**Researcher:** How does a small protein grip a site where exposed backbone, greasy side chains and charged arginines lie side by side? The target is a stress-response A/B barrel domain-containing protein from Actinomycetes, and the design is a 66-residue minibinder.

Target: MIDHVIAFKAPDLDADEEKELFAKLAELQHVPGVREFSLGRNFGARSRGFDVCMRITFDTREDLDAYEAHPIHREVVAYNRQVTQEHICFDFESTV

Starting binder: MSEELSEEEVRRELEEVRRAFEELKRQGKASDDVQVYMLFHGDYVYVFFVKKDGTIWLVHARVEER

The predicted pose of the binder on its target:
């Protein structure tokens, strides 16, 4: 199983913009090959200002690669980059 | 050199995450399907994904220097 974890900062969004962002990000769960999808707001204090984090899982690296090439992913990433900043990503193989 | 949190330290942080999550629920602020608790320690980031049923998924990774 592959874990694909992304975190980013959304310091300039009002509540309506944040709802719009979350709705757009949630479209990613419908891309073929996505097994688990989690999206949430950070409530941790020692987080260096990161506001939002996603966890997306795949059976194989090939599924992750296909997801990254998918038109929905490209549209969502383009939107996200316009309204958020300081994106970090972690890909790793999970034992659970 | 920065080190990962020890097993005992992770257990302590997990207890803090659970307490913080219960407070978040009490305040009516746990409306998402998942709440996230991010923690940076040295070269590592720890991300606790807390589900509504209280199940916690922990991932951690080495953060590149900066």
């Amino acid at each position: 199983m592959i874990d694909h974890v992304i975190a980013f900062k959304a310091p300039d969004l009002d509540a309506d913009e944040e709802k719009e962002l979350f709705a757009k990000l949630a479209e990613l769960q419908h891309v073929p090959g996505v097994r688990e999808f989690s999206l949430g707001r950070n409530f941790g204090a020692r987080s260096r200002g990161f506001d939002v984090c996603m966890r997306i899982t795949f059976d194989t690296r090939e599924d992750l690669d296909a997801y990254e090439a998918h038109p929905i992913h490209r549209e969502v990433v383009a939107y996200n980059r316009q309204v958020t900043q300081e994106h970090i990503c972690f890909d790793f193989e999970s034992t659970v | 050199m920065s080190e990962e949190l020890s097993e005992e330290e992770v257990r302590r942080e997990l207890e803090e995450v659970r307490r913080a999550f219960e407070e978040l629920k009490r305040q009516g602020k746990a409306s998402d399907d998942v709440q996230v608790y991010m923690l940076f320690h040295g070269d590592y980031v720890y991300v606790f994904f807390v589900k509504k049923d209280g199940t916690i998924w922990l991932v951690h990774a080495r953060v590149e220097e900066r």

**Modeller:** All the structures and binding effects here are computed, and none is measured. Substitutions are always in the binder, and each variant is built on and compared with the incumbent, the best design so far.

**Researcher:** How is the favourability of binding affected by A to I at position 20, D to W at 32, V to Y at 34 and G to Y at 42?

**Modeller:** It is predicted to go down. Binder I20 still meets target F43, but W32 trades a salt bridge with target R41 for packing on target K19 and F22. Binder Y34 presses against target S38, and Y42 loses a backbone hydrogen bond to target R48. The added bulk may fit poorly, though no single substitution can be blamed.

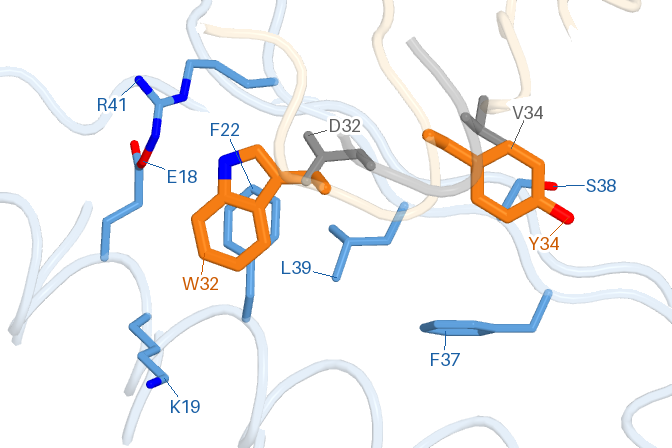
V to Y at position 34 and D to W at 32 near target K19, F22, S38 and R41, with old side chains gray, new ones orange and target residues blue. Each close-up shows one of several predicted models, with close polar atoms joined by dashes; a bond that most other predictions lack is treated as absent in the text.

**Researcher:** Characterise the effect of F to K at position 40.

**Modeller:** Strongly unfavourable: predicted binding suffers badly. Binder F40 pairs its backbone with target R46 and nestles against target S47, R48 and F50. With lysine, the binder cannot be placed reliably. Presumably this patch suits a ring better than a positive charge among arginines.

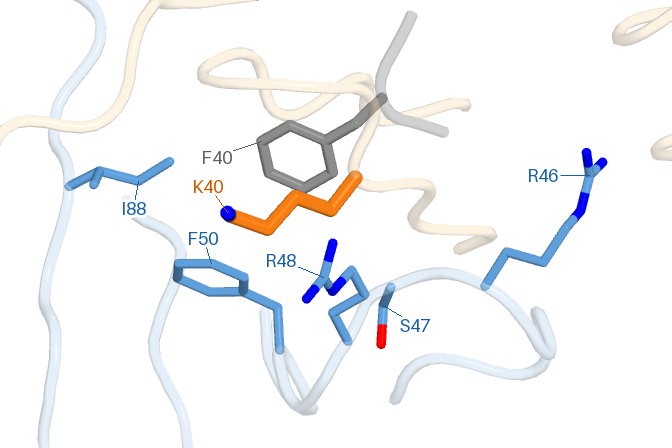
F to K at position 40, with target R46, S47, R48 and F50.

**Researcher:** How do E to P at position 13 and G to R at 42 change affinity?

**Modeller:** They probably lower it, the predictions say. Position 13 loses its salt bridge with target R46, and 42 its backbone hydrogen bond to target R48. Proline, lacking an amide hydrogen, may also disturb the binder's helix.

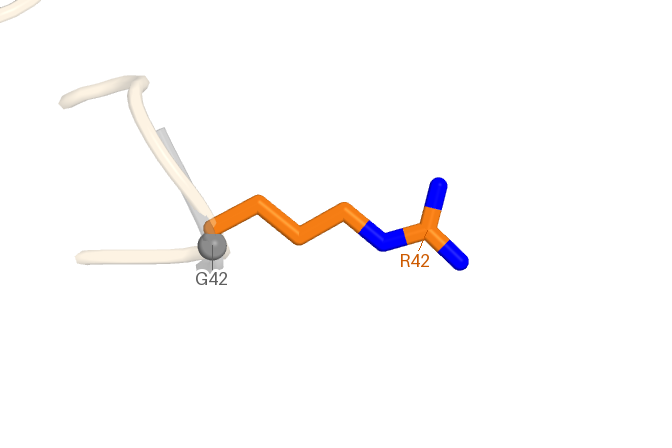
G to R at position 42, with no target residue near enough to draw.

**Researcher:** Does V to Y at position 36 weaken or strengthen the association?

**Modeller:** It weakens the modelled association. In the binder's first strand, V36 pairs its backbone with target R41 and F43. Tyrosine adds hydrogen bonds to target S38 and R55, but the pairing with R41 goes, and binder F49 leaves target C53. The ring may be too large to preserve that close fit.

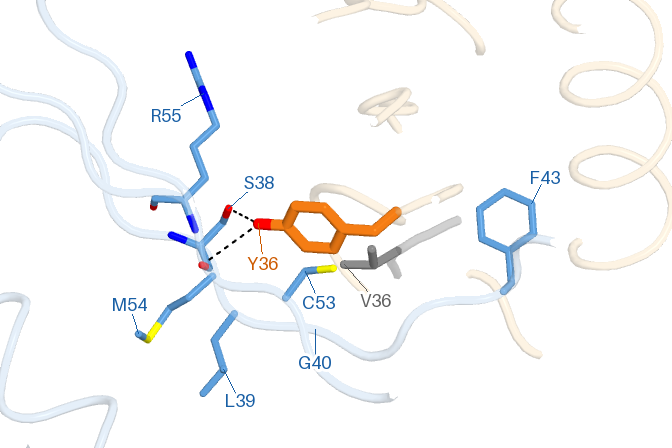
V to Y at position 36, with target S38, F43, C53 and R55.

**Researcher:** Should F to W at position 21 and L to I at 24 go into affinity maturation?

**Modeller:** Optional; predicted binding seems unaffected, so the starting design remains the incumbent. Both helix positions still lean on target F43, which apparently accepts different hydrophobic shapes.

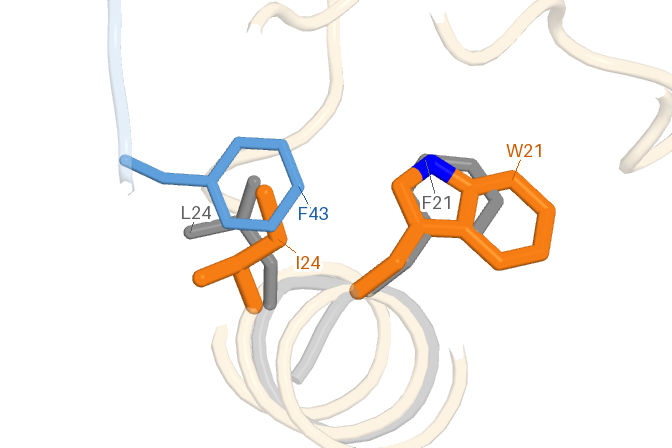
F to W at position 21 and L to I at 24, with target F43.

**Researcher:** How does the favourability of binding respond to V to I at position 47 and W to T at 57?

**Modeller:** It is predicted to go up, making this the incumbent. In the binder's second strand, I47 rests against target C53, which valine only grazed. In the third, T57 gives up most of tryptophan's contact with target R55. Isoleucine's extra carbon may fill a gap, but neither substitution is isolated.

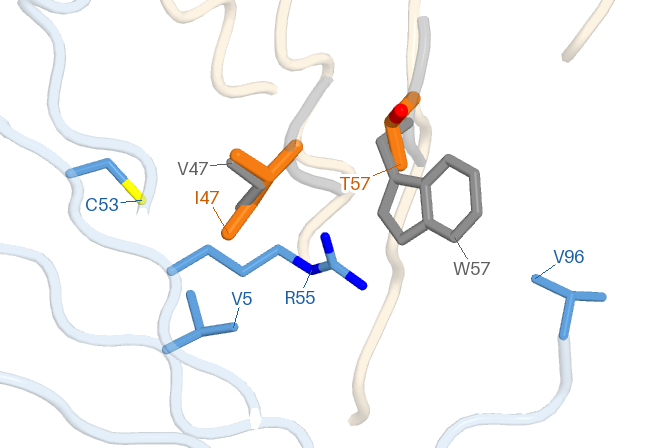
V to I at position 47 and W to T at 57, with target C53 and R55.

**Researcher:** Characterise F to Y at position 21, D to N at 32, Q to S at 35 and M to I at 38.

**Modeller:** Favourable: computed binding improves, and all four carry forward. Binder Y21 and S35 stay against target F43, while N32 drops the salt bridge with target R41, suggesting it is dispensable. Binder I38 loses target A7 but holds target N42, S47 and F50, and binder F40 gains target I88. Which substitution helps is unclear.

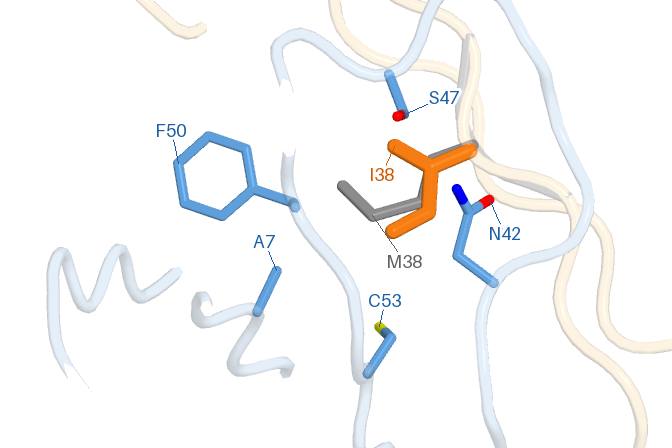
M to I at position 38, with target A7, N42, S47 and F50.

**Researcher:** How does affinity change with Y to I at position 21, F to E at 40, G to Q at 42 and T to W at 57?

**Modeller:** It is expected to fall sharply. Binder I21 keeps target F43, E40 adds a salt bridge with target R48, and W57 spreads over target D3, V5, R55 and F92, while Q42 loses its hold on the target. The new contacts may not repay removing the ring at 40 and stripping water from a carboxylate, though the other substitutions could contribute.

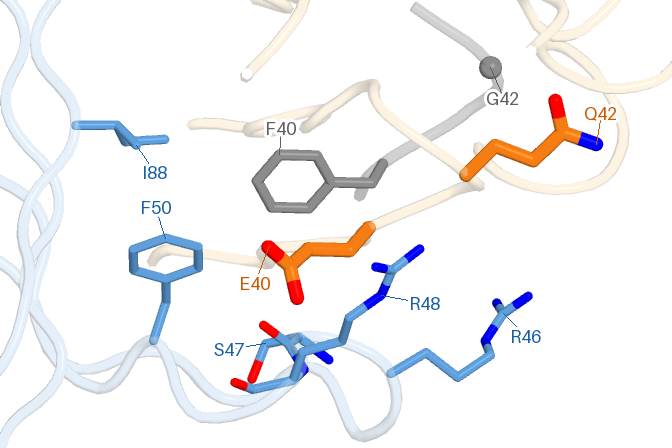
F to E at position 40 and G to Q at 42, with target R46, R48 and F50.

**Researcher:** Do V to I at position 10, D to L at 33, S to L at 35 and L to V at 58 weaken or strengthen association?

**Modeller:** They weaken it greatly in the prediction. Only position 35 steadily touches the target, at F43, before and after. Binder G42 loses its backbone hydrogen bond to target R48, while binder I38 gains one to target S47. These contacts do not explain so large a drop.

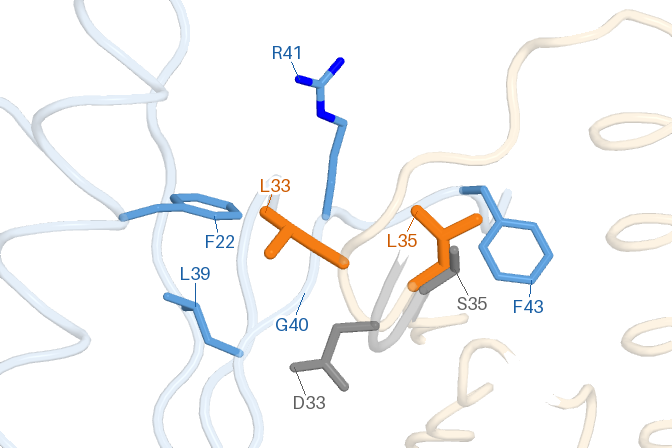
S to L at position 35 and D to L at 33, with target F22, R41 and F43.

**Researcher:** Do T to M at position 57 and V to K at 59 belong in affinity maturation?

**Modeller:** Optional; modelled binding is about the same, and the incumbent stays. Binder M57 lies against target R55. Binder K59 keeps target F92 and forms a salt bridge with target D3, but repulsion from nearby R55 may cancel that gain.

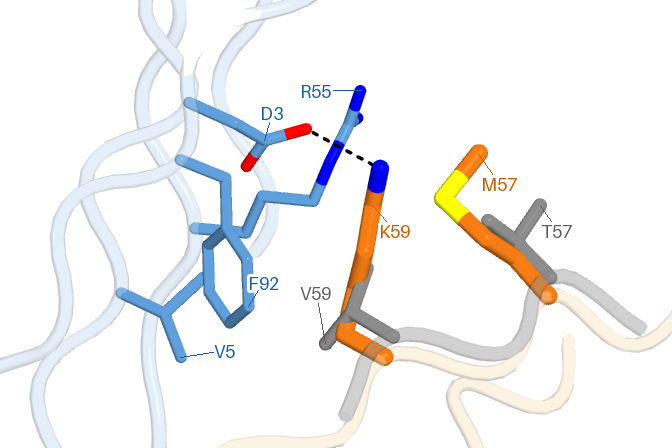
V to K at position 59 and T to M at 57, with target D3, R55 and F92.

**Researcher:** How is the favourability of binding affected by I to M at position 38?

**Modeller:** It is essentially unaffected in the prediction, so isoleucine stays. Methionine regains target A7 and keeps the backbone hydrogen bond to target N42, while binder F40 loses target I88. Either side chain seems adequate, so the earlier gain probably owed more to the accompanying substitutions.

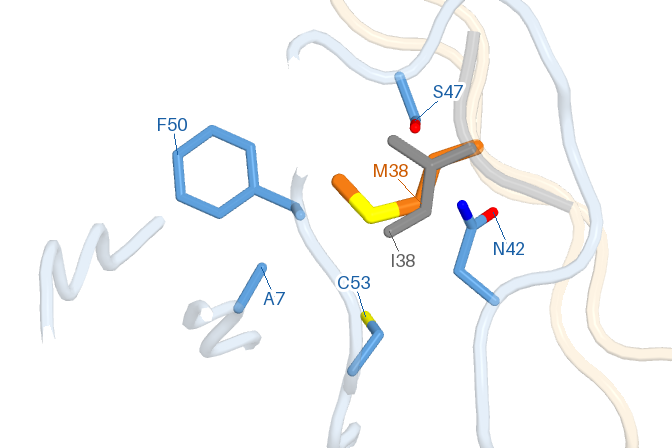
I to M at position 38, with target A7, N42 and F50.

**Researcher:** Characterise E to W at position 13 with G to W at 42.

**Modeller:** Neutral: predicted binding is unaltered, and neither is kept. Binder W13 lies against target R46 in place of the salt bridge, and binder Y37 loses its hydrogen bond to that arginine. Binder W42 only brushes target R48. An aromatic ring against arginine may compensate for the lost polar contacts.

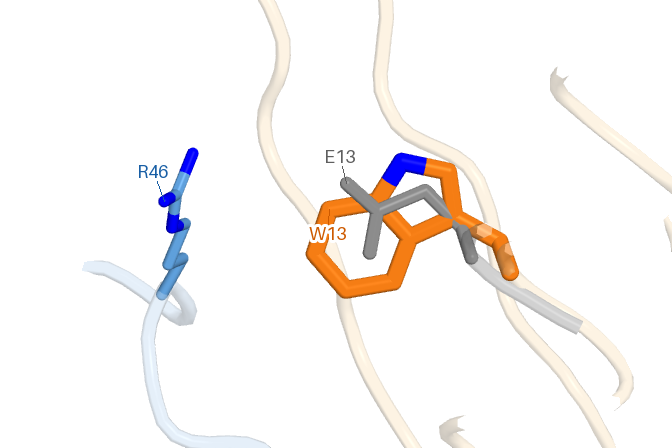
E to W at position 13, with target R46.

**Researcher:** How do V to I at position 10, A to K at 20, H to F at 41 and H to K at 60 change affinity?

**Modeller:** They probably leave it unchanged, as computed, and the incumbent stands. Positions 10 and 41 remain off the interface, K20 still meets target F43, and K60 just reaches target F92. Binder F40 loses target I88 and G42 its bond to target R48, with no evident net cost.

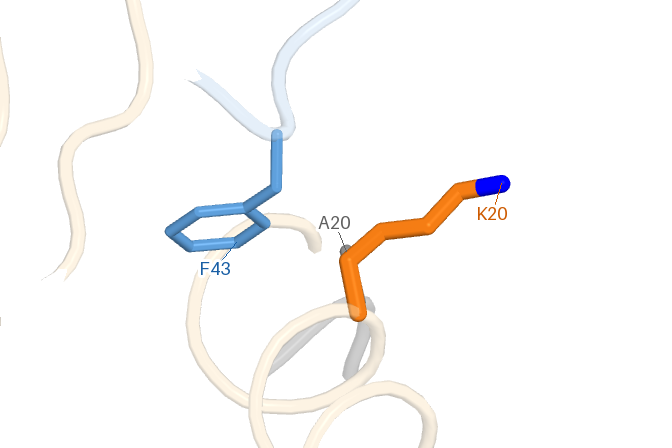
A to K at position 20, with target F43.

**Researcher:** Is association weakened or strengthened by Y to F at position 37, L to F at 39, I to V at 47 and I to L at 56?

**Modeller:** Weakened, by prediction. Lacking the hydroxyl, binder F37 loses a hydrogen bond to target R46, which position 39 still touches. Binder V47 withdraws from target C53, and 56 stays out of contact. Binder A20 and Y21 also lose target F43, and I38 loses target F50, so generally looser packing may be responsible.

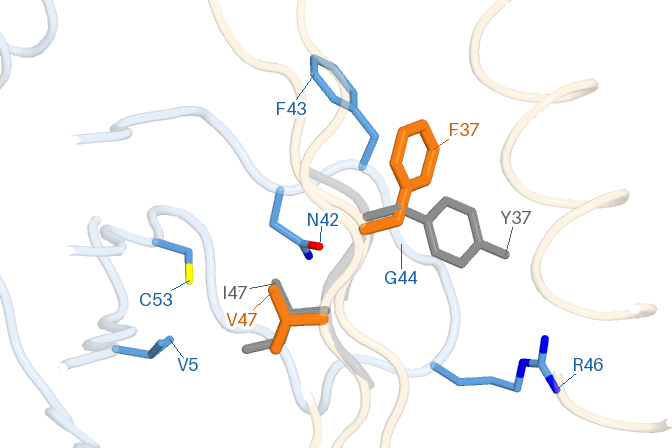
Y to F at position 37 and I to V at 47, with target F43, R46 and C53.

**Researcher:** Should V to L at position 34 go into affinity maturation?

**Modeller:** No; it seems to undermine predicted binding. Leucine presses on target S38 and L39, which valine only skimmed. As with tyrosine here, more contact accompanies a worse result. Perhaps the smaller, beta-branched valine suits this strand better.

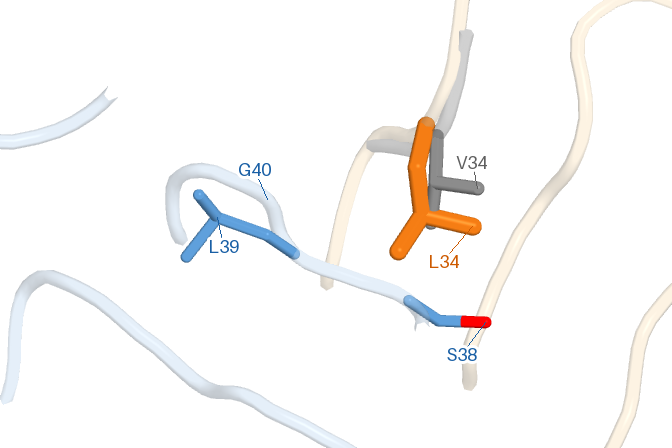
V to L at position 34, with target S38, L39 and G40.

**Researcher:** How does M to S at position 1 affect the favourability of binding?

**Modeller:** It goes up in the prediction, and this becomes the incumbent. Neither residue has a lasting contact with the target. Elsewhere, binder I38 gains target C53 and Y37 loses its hydrogen bond to target R46. The contacts offer no clear explanation.

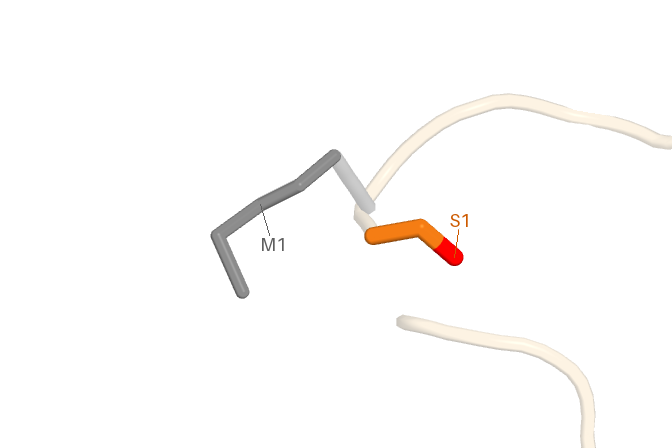
M to S at position 1, with no target residue near enough to draw.

**Researcher:** Which design is best overall?

**Modeller:** That incumbent: SSEELSEEEVRRELEEVRRAYEELKRQGKASNDVSVYILFHGDYVYIFFVKKDGTITLVHARVEER

It carries S1, Y21, N32, S35, I38, I47 and T57. Its predicted binding is far better than the starting design's, and its interface is confidently modelled.

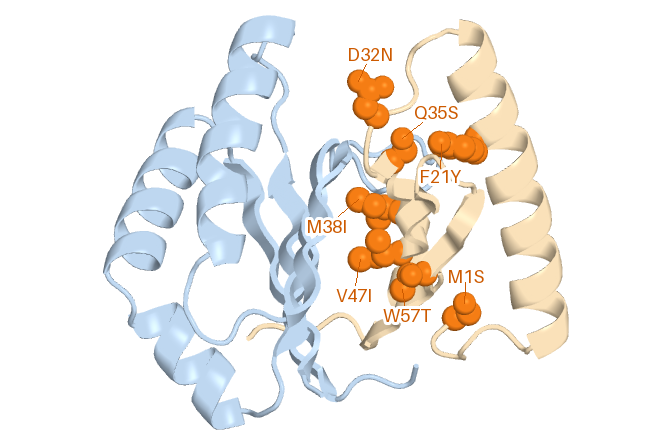
The final complex, with the target pale blue, the binder pale orange and side chains that differ from the start as orange spheres.

**Researcher:** What does this target want from a binder?

**Modeller:** The predictions favour a strand, binder positions 36 to 40, whose backbone bonds to target R41, N42, F43 and R46. They prefer compact valines at 34 and 36, isoleucine or methionine at 38, and phenylalanine at 40. Hydrophobic side chains at 21 and 24 join binder Y37 and V50 around target F43. Binder I47 and F49 cover target C53, while binder V45, V59 and A61 cover target F90 and F92. Target R46 appears to accept glutamate or tryptophan at 13.

They disfavour charge at 40, extra bulk at 34 or 36 and, less certainly, proline at 13. An added salt bridge or hydrogen bond seems a poor trade if it costs the strand its close fit or its aromatic anchor.